Tuning an antibody against a DUF6471 protein

Let's begin with a lysine on a helix of our target, a DUF6471 domain-containing protein from Sphingomonadaceae. It offered a binder both a long hydrocarbon stalk and a charged tip, in a site mixing charged and hydrophobic side chains.

Here was the target: MADTEWEAKVKGLLKAELKRRNVSYAQLVEKLAAVGVVDSEPNIRNKLSRGKFTAVFLIQCLEAIGASSLRLSDG

And here was the starting antibody Fv: VH: QITLKESGPTLVKPTQTLTLTCTFSGFSLSSTRSNVSWIRQPPGKALEWLASIFGPEKQLNNPSLKSRLTVTKDTSKNQVVLTMTNMDPVDTATYYCARLGVRRFGGPAMDVWGQGTLVTVSS VL: DIQMTQSPSSLSTSVGDRVTITCRASQGIFNFLAWYQQKPGKAPKLLIYAVSRLGSGVASRFSGSGSGTDFTFTISSLQPEDVATYFCQQFWLFPWTFGQGTKLEIK

Co-folded model of the target and the binder:
Amino acid sequence: MADTEWEAKVKGLLKAELKRRNVSYAQLVEKLAAVGVVDSEPNIRNKLSRGKFTAVFLIQCLEAIGASSLRLSDG
Amino acid sequence: QITLKESGPTLVKPTQTLTLTCTFSGFSLSSTRSNVSWIRQPPGKALEWLASIFGPEKQLNNPSLKSRLTVTKDTSKNQVVLTMTNMDPVDTATYYCARLGVRRFGGPAMDVWGQGTLVTVSS
Amino acid sequence: DIQMTQSPSSLSTSVGDRVTITCRASQGIFNFLAWYQQKPGKAPKLLIYAVSRLGSGVASRFSGSGSGTDFTFTISSLQPEDVATYFCQQFWLFPWTFGQGTKLEIK
Repeated sequence: MADTEWEAKVKGLLKAELKRRNVSYAQLVEKLAAVGVVDSEPNIRNKLSRGKFTAVFLIQCLEAIGASSLRLSDG
Repeated sequence: QITLKESGPTLVKPTQTLTLTCTFSGFSLSSTRSNVSWIRQPPGKALEWLASIFGPEKQLNNPSLKSRLTVTKDTSKNQVVLTMTNMDPVDTATYYCARLGVRRFGGPAMDVWGQGTLVTVSS
Repeated sequence: DIQMTQSPSSLSTSVGDRVTITCRASQGIFNFLAWYQQKPGKAPKLLIYAVSRLGSGVASRFSGSGSGTDFTFTISSLQPEDVATYFCQQFWLFPWTFGQGTKLEIK
């Protein structure tokens, strides 16, 4: 699988979790701040558009929205 | 033992600016996980979240109070300062500072509170 | 804004009784819910976070449960020192909001 396919998969997984919880990018900025992670809406939008974010950022997002698991089959 | 203490004026006139200081003991505000909230409680009424400062300088304010609130952190003095402009008698309340504990998958919780300071806004 | 509504607004009961207080959110908040105790003239104290997890040093007679929009706080056996107002707080969306409180008294 090419790198772009992996990037599409990982951004799809994170986007699906955000959508499932009805969390906007603006709200994600606030939720990340509440767990000690500073980011901006433009940066988050860029990361989720490209799928080029760290595993650390993924875990931070999941913690910020209260997701205790990640289903790889969701996208 | 972690403790917080609010200090500042107890009587403020309408239109004046309130400045309250929260002093931490037993915990360093230079920590990257040092999150602090300000909350108020009008006499006999529910608690209202005012503002929080997350990490070094990220501030979020209650939209109902918008530009009236500024929260700053002075790590050298281990203090957080709330400034609230254009005070009005309806702002009479007990003001608290509280530490936001970071908790996995349940979000933050206000795990340590100051004792509070009553601020009366009157002519 | 997410409104938090508690029931009952007050209750009076006897030492040793089981106490149940409910909190309803105007929309789903997942497990982003805490309970506080505020004794007369004192600052709030965290009792329960993440719906059901006890805060540090909190007695085991306090417990919480619930999900979605409906949450319950329980004191298994009321003690004299439990005279206080109890309130919930949601941490799901800003602005963070509190329930109006439940005043607990002993007969």

The structures were computed, and every effect on binding was a prediction drawn from them, with nothing measured. Antibody residues carry HC or LC, for heavy or light chain, and are numbered sequentially along each chain. Unprefixed residues, like our lysine, K31, are the target's. Each round built on the best design so far, which I'll call the reference.

Round one combined LC F30Y and LC W92F. The phenylalanine had rested on R21, while the tryptophan lay against R21, V23, K31 and I65, its backbone hydrogen-bonded to K31. The pair came out far behind in the prediction, with no reliable placement of the antibody. Perhaps the smaller ring could not span the tryptophan's patch.

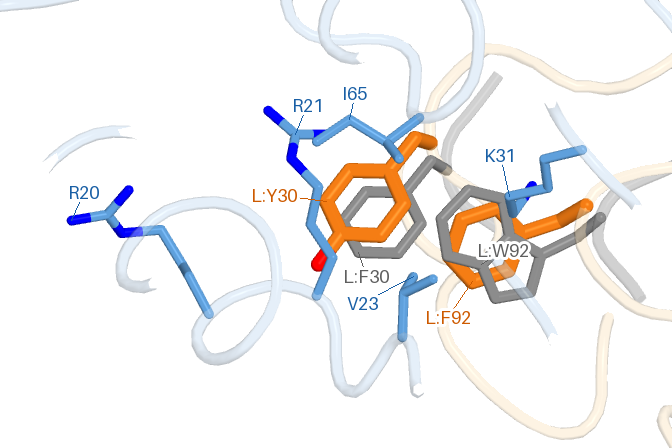
LC W92F and LC F30Y, with old side chains gray, new ones orange, and target R20, R21, V23, K31 and I65 blue. Each close-up shows one of several predicted models, with close polar atoms joined by dashes; some don't hold up in repeat predictions, and the text doesn't count them.

Round two tried HC K58I and LC F32W. The lysine had grazed V29, A33 and V38, and the phenylalanine had covered I65 and G66. This was computed to be strongly unfavorable. No trustworthy pose emerged, so crowding by the larger ring was only a guess.

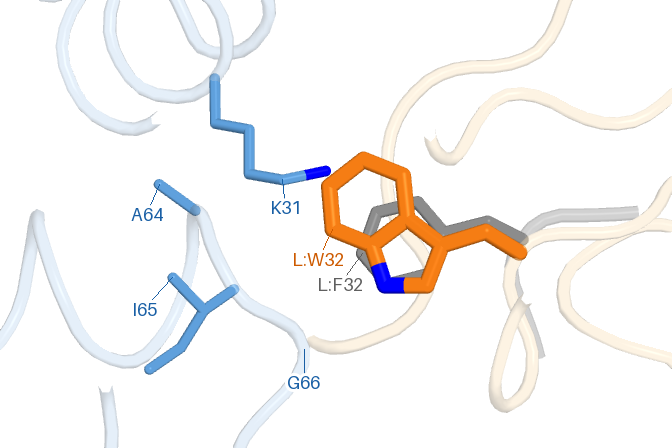
LC F32W beside K31, A64, I65 and G66.

In round three, HC F54H replaced a ring lying on A33 and A34, and HC R104F replaced an arginine brushing E63. The design came out behind in the prediction. Histidine kept both alanine contacts and hydrogen-bonded to the A33 backbone, while the new phenylalanine skimmed E63. Despite gains elsewhere, HC F105 lost A67 and S68, which may have been the cost.

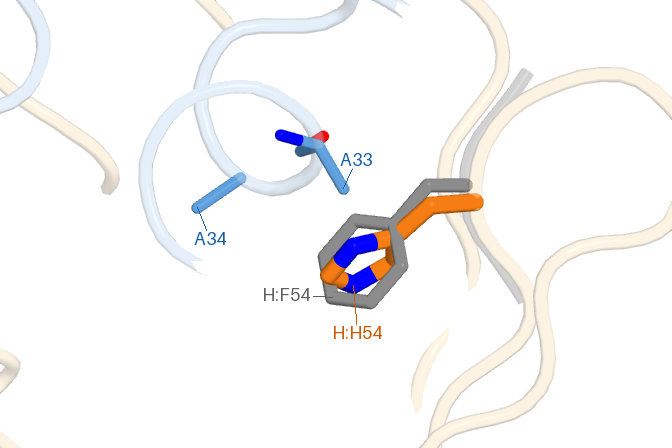
HC F54H with A33 and A34.

Round four brought LC L93F and LC F94R, where leucine had met Q27 and phenylalanine had met E30. The computed effect was neutral, and the reference stayed. LC F93 reached both Q27 and K31, and LC R94 formed a salt bridge with E30, but LC W96 lost A34. Gains and losses possibly cancelled.

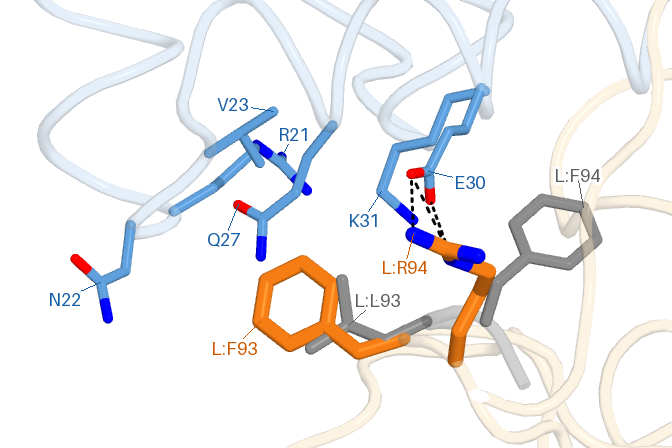
LC L93F and LC F94R near Q27, E30 and K31.

Round five paired HC F54L, over A33 and A34, with LC W92E, on the patch around K31. These replacements were predicted to destabilize the complex severely, and the binding geometry was unresolved. Glutamate might seem suited to R21 and K31, but it probably made a poor cover for hydrophobic V23 and I65.

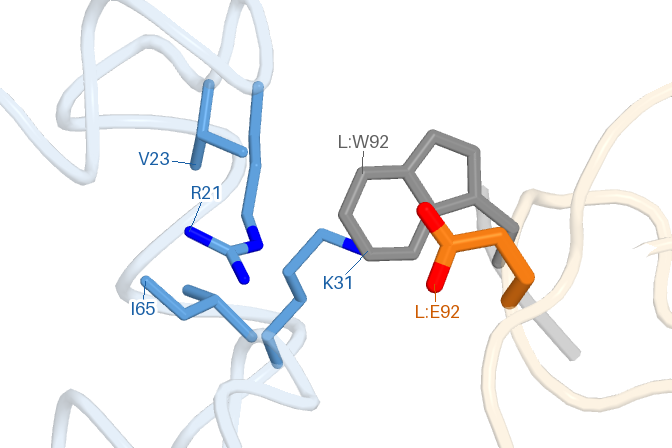
LC W92E among R21, V23, K31 and I65.

For round six, LC F30G and LC F32N replaced the ring on R21 and the ring on I65 and G66. The variant fell far behind in the prediction and could not be placed with confidence. Glycine and asparagine presumably offered too little nonpolar surface.

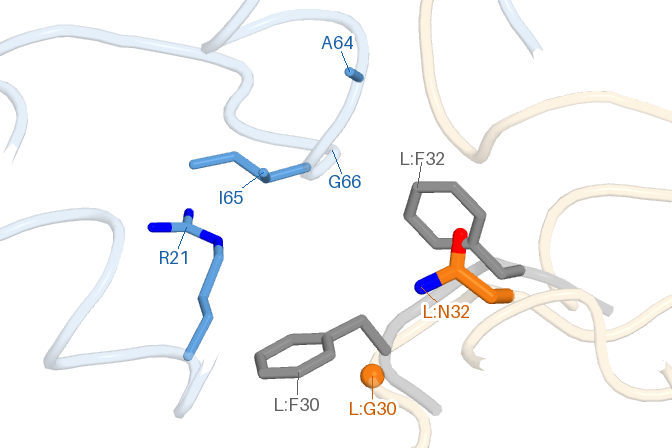
LC F32N and LC F30G with R21, A64, I65 and G66.

Round seven made LC W92F and LC L93W, at neighbors that had touched the K31 patch and Q27, respectively. The result was computed to be highly unfavorable. There were no dependable contacts to inspect, but a tryptophan next door apparently could not stand in for the original.

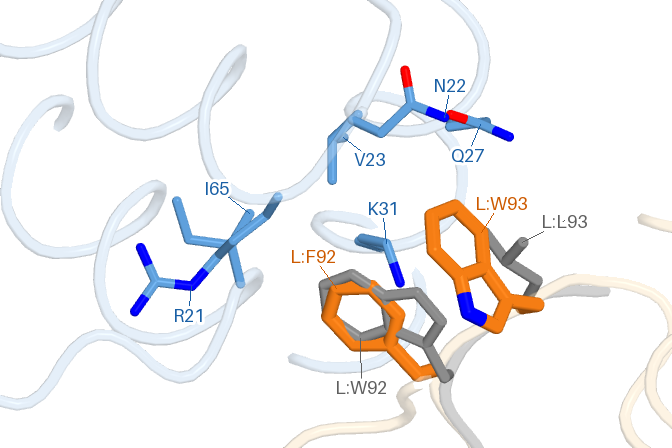
LC W92F and LC L93W near R21, V23, Q27, K31 and I65.

Round eight joined HC R104K, at the fringe of E63, to LC F32V, over I65 and G66. The prediction put it far behind, with the pose uncertain. Valine was hydrophobic too, but it may have lacked the ring's reach.

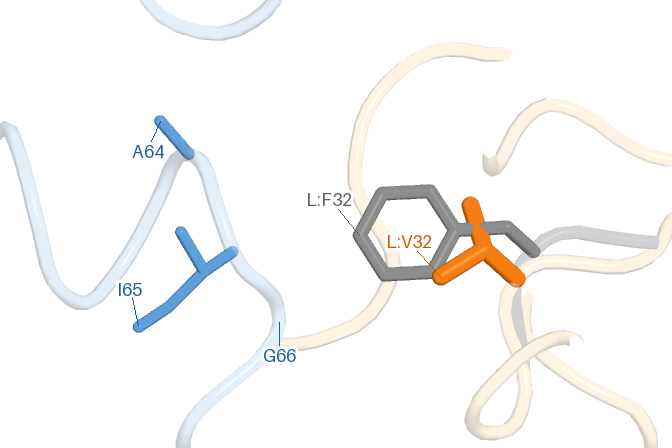
LC F32V beside A64, I65 and G66.

Round nine combined LC F30Y, on R21, with LC F91V, whose original ring had just grazed K31. This design came out ahead in the prediction and became the reference, carrying both replacements forward. Tyrosine still lay on R21, and valine made no lasting target contact, so these contacts did not explain the gain. Since LC F30Y was tolerated here, LC W92F became the likelier culprit in round one.

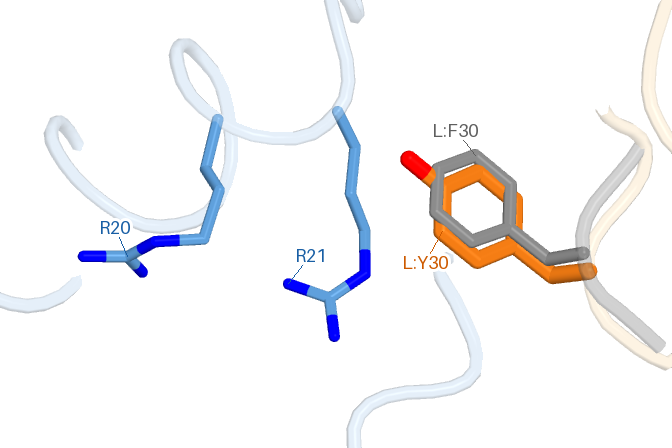
LC F30Y next to R20 and R21.

Round ten tested HC F105L and LC W92Y. The phenylalanine had lain against E63, A67 and S68, and the tryptophan still covered R21, V23, K31 and I65. The changes were predicted to destabilize the complex greatly. No credible pose remained, plausibly because two broad contacts had shrunk at once.

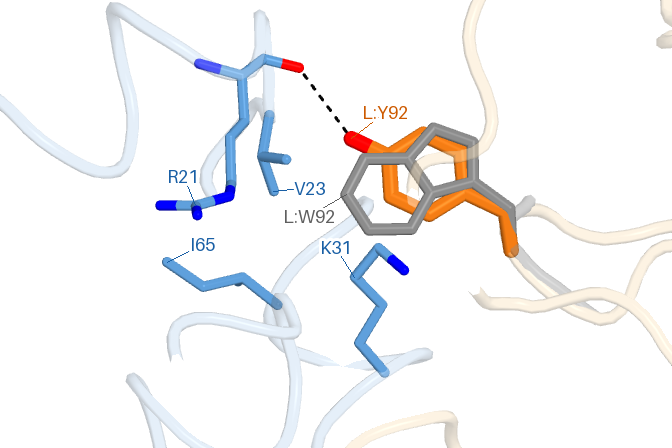
LC W92Y with R21, V23, K31 and I65.

In round eleven came HC F54V, over A33 and A34, and LC F32I, over I65 and G66. They were computed to be very unfavorable. Valine kept only A33, isoleucine merely brushed G66, and HC L60 shifted from E30 to A34. Branched side chains seemed poor substitutes for flat rings against such small target residues.

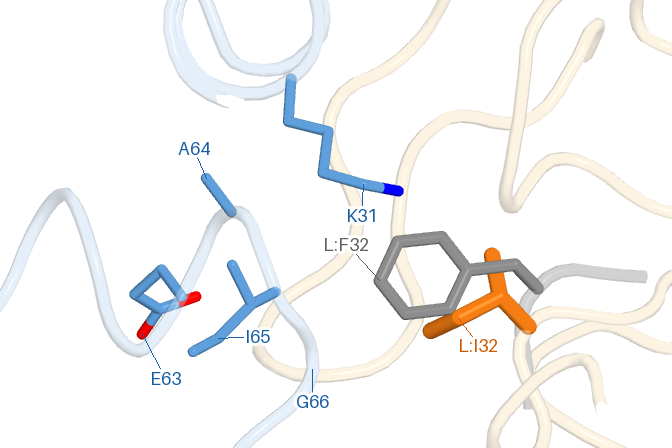
LC F32I near K31, E63, A64, I65 and G66.

Round twelve introduced HC G55I, where glycine had made no consistent contact, and LC Y30M, on R21. The design came out about level in the prediction and was not kept. Isoleucine grazed V38, HC P56 settled against that same valine, and methionine held on to R21. Contact with that arginine apparently did not require a ring.

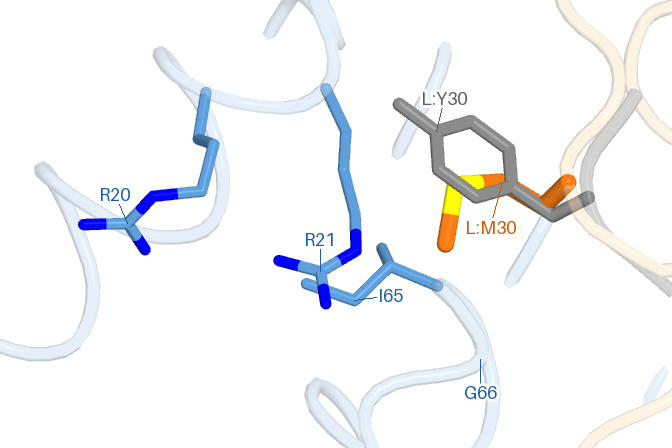
LC Y30M with R20, R21, I65 and G66.

Round thirteen paired HC R104S with LC Y30F. In the reference, the arginine had formed a salt bridge with E63, and the tyrosine had rested on R21. The pair was predicted to stabilize the complex, and both entered the reference. The restored phenylalanine kept R21. Serine only skimmed E63, but HC R103 took over the salt bridge and HC F105 gained L62, although HC V102 lost V35. A smaller side chain may have let the loop settle, but neither replacement was tested alone.

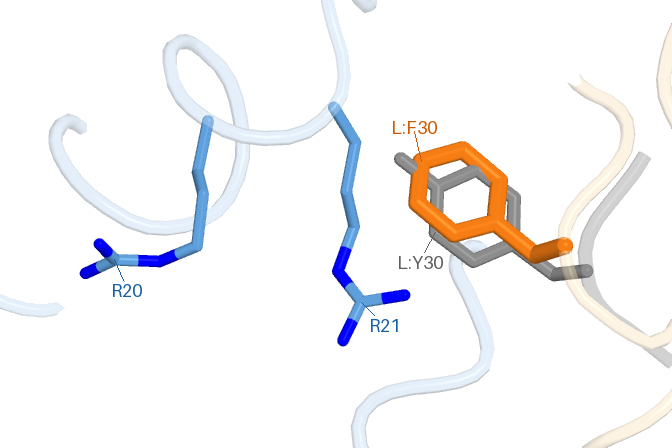
LC Y30F beside R20 and R21.

Round fourteen applied HC F105L and LC W92Y to this reference, in which the phenylalanine touched L62, E63, G66, A67 and S68, and the tryptophan held its usual patch. The pair again landed far behind in the prediction, without a reliable pose. The altered loop evidently could not compensate for the smaller side chains.

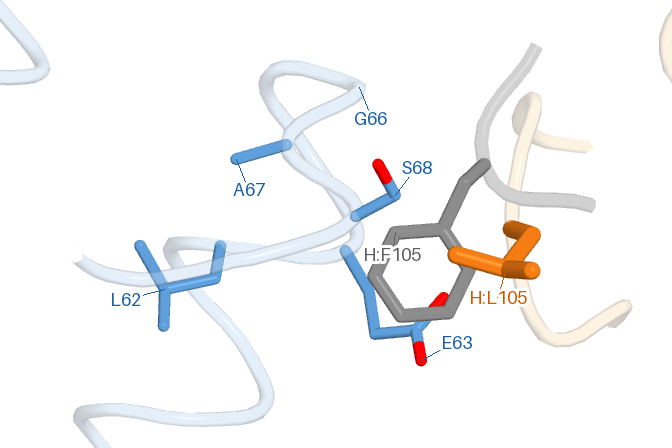
HC F105L among L62, E63, G66, A67 and S68.

Round fifteen combined HC S104F, at the edge of E63, with LC W92Y, on the K31 patch. This was computed to be strongly unfavorable, and the antibody's placement was uncertain. With HC F105 intact, suspicion fell on the tyrosine, though HC F104 had also appeared in round three's setback.

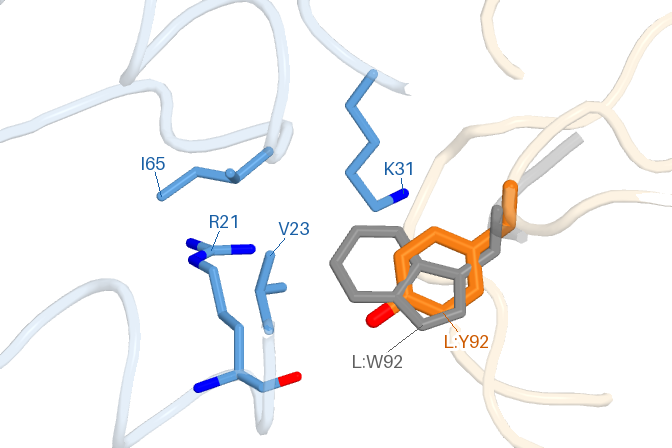
LC W92Y beside R21, V23, K31 and I65.

Round sixteen made HC L100V, at a leucine without steady target contact, and LC W92Y, at the tryptophan spanning R21, V23, K31 and I65. It was predicted to destabilize the complex sharply. Tyrosine kept the K31 contacts and hydrogen-bonded to the R21 backbone, but lost the packing against R21, V23 and I65. The valine made no steady contact, and the HC R103 salt bridge disappeared. New hydrogen bonding probably could not repay those losses.

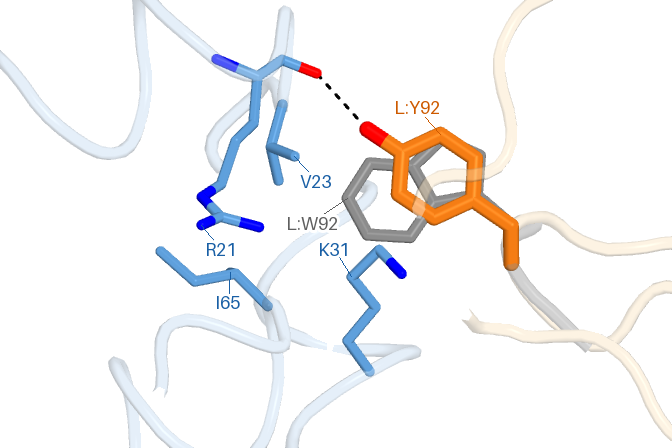
LC W92Y among R21, V23, K31 and I65.

The best design, then, came from round thirteen: VH: QITLKESGPTLVKPTQTLTLTCTFSGFSLSSTRSNVSWIRQPPGKALEWLASIFGPEKQLNNPSLKSRLTVTKDTSKNQVVLTMTNMDPVDTATYYCARLGVRSFGGPAMDVWGQGTLVTVSS VL: DIQMTQSPSSLSTSVGDRVTITCRASQGIFNFLAWYQQKPGKAPKLLIYAVSRLGSGVASRFSGSGSGTDFTFTISSLQPEDVATYFCQQVWLFPWTFGQGTKLEIK

It differed from the start only by HC R104S and LC F91V, yet came out far ahead of it in the prediction. Confidence in its modelled interface was moderate.

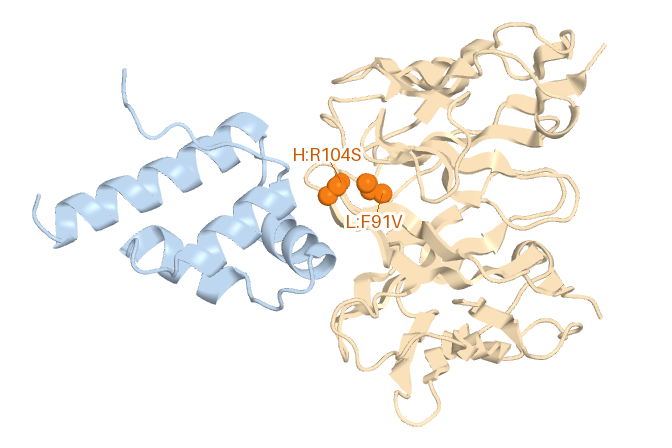
The final complex, with the target pale blue, the binder pale orange and the changed side chains as orange spheres.

So what did this target want? Above all, the predictions favored tryptophan at LC 92, broad enough to cover V23 and I65 along with R21 and K31. They favored phenylalanine at LC 32 over I65 and G66, at HC 54 over A33 and A34, and at HC 105 against L62, E63 and the following loop. LC 30 accepted phenylalanine, tyrosine or methionine against R21, and E63 found its charged partner in HC R103.

Because replacements always came in pairs, these preferences were inferences. Still, the computed gains came with smaller side chains at the margins, serine at HC 104 and valine at LC 91. The predictions favored leaving the central rings alone, and argued against shrinking them, enlarging LC F32, or trading their packing for a charge or a hydrogen bond.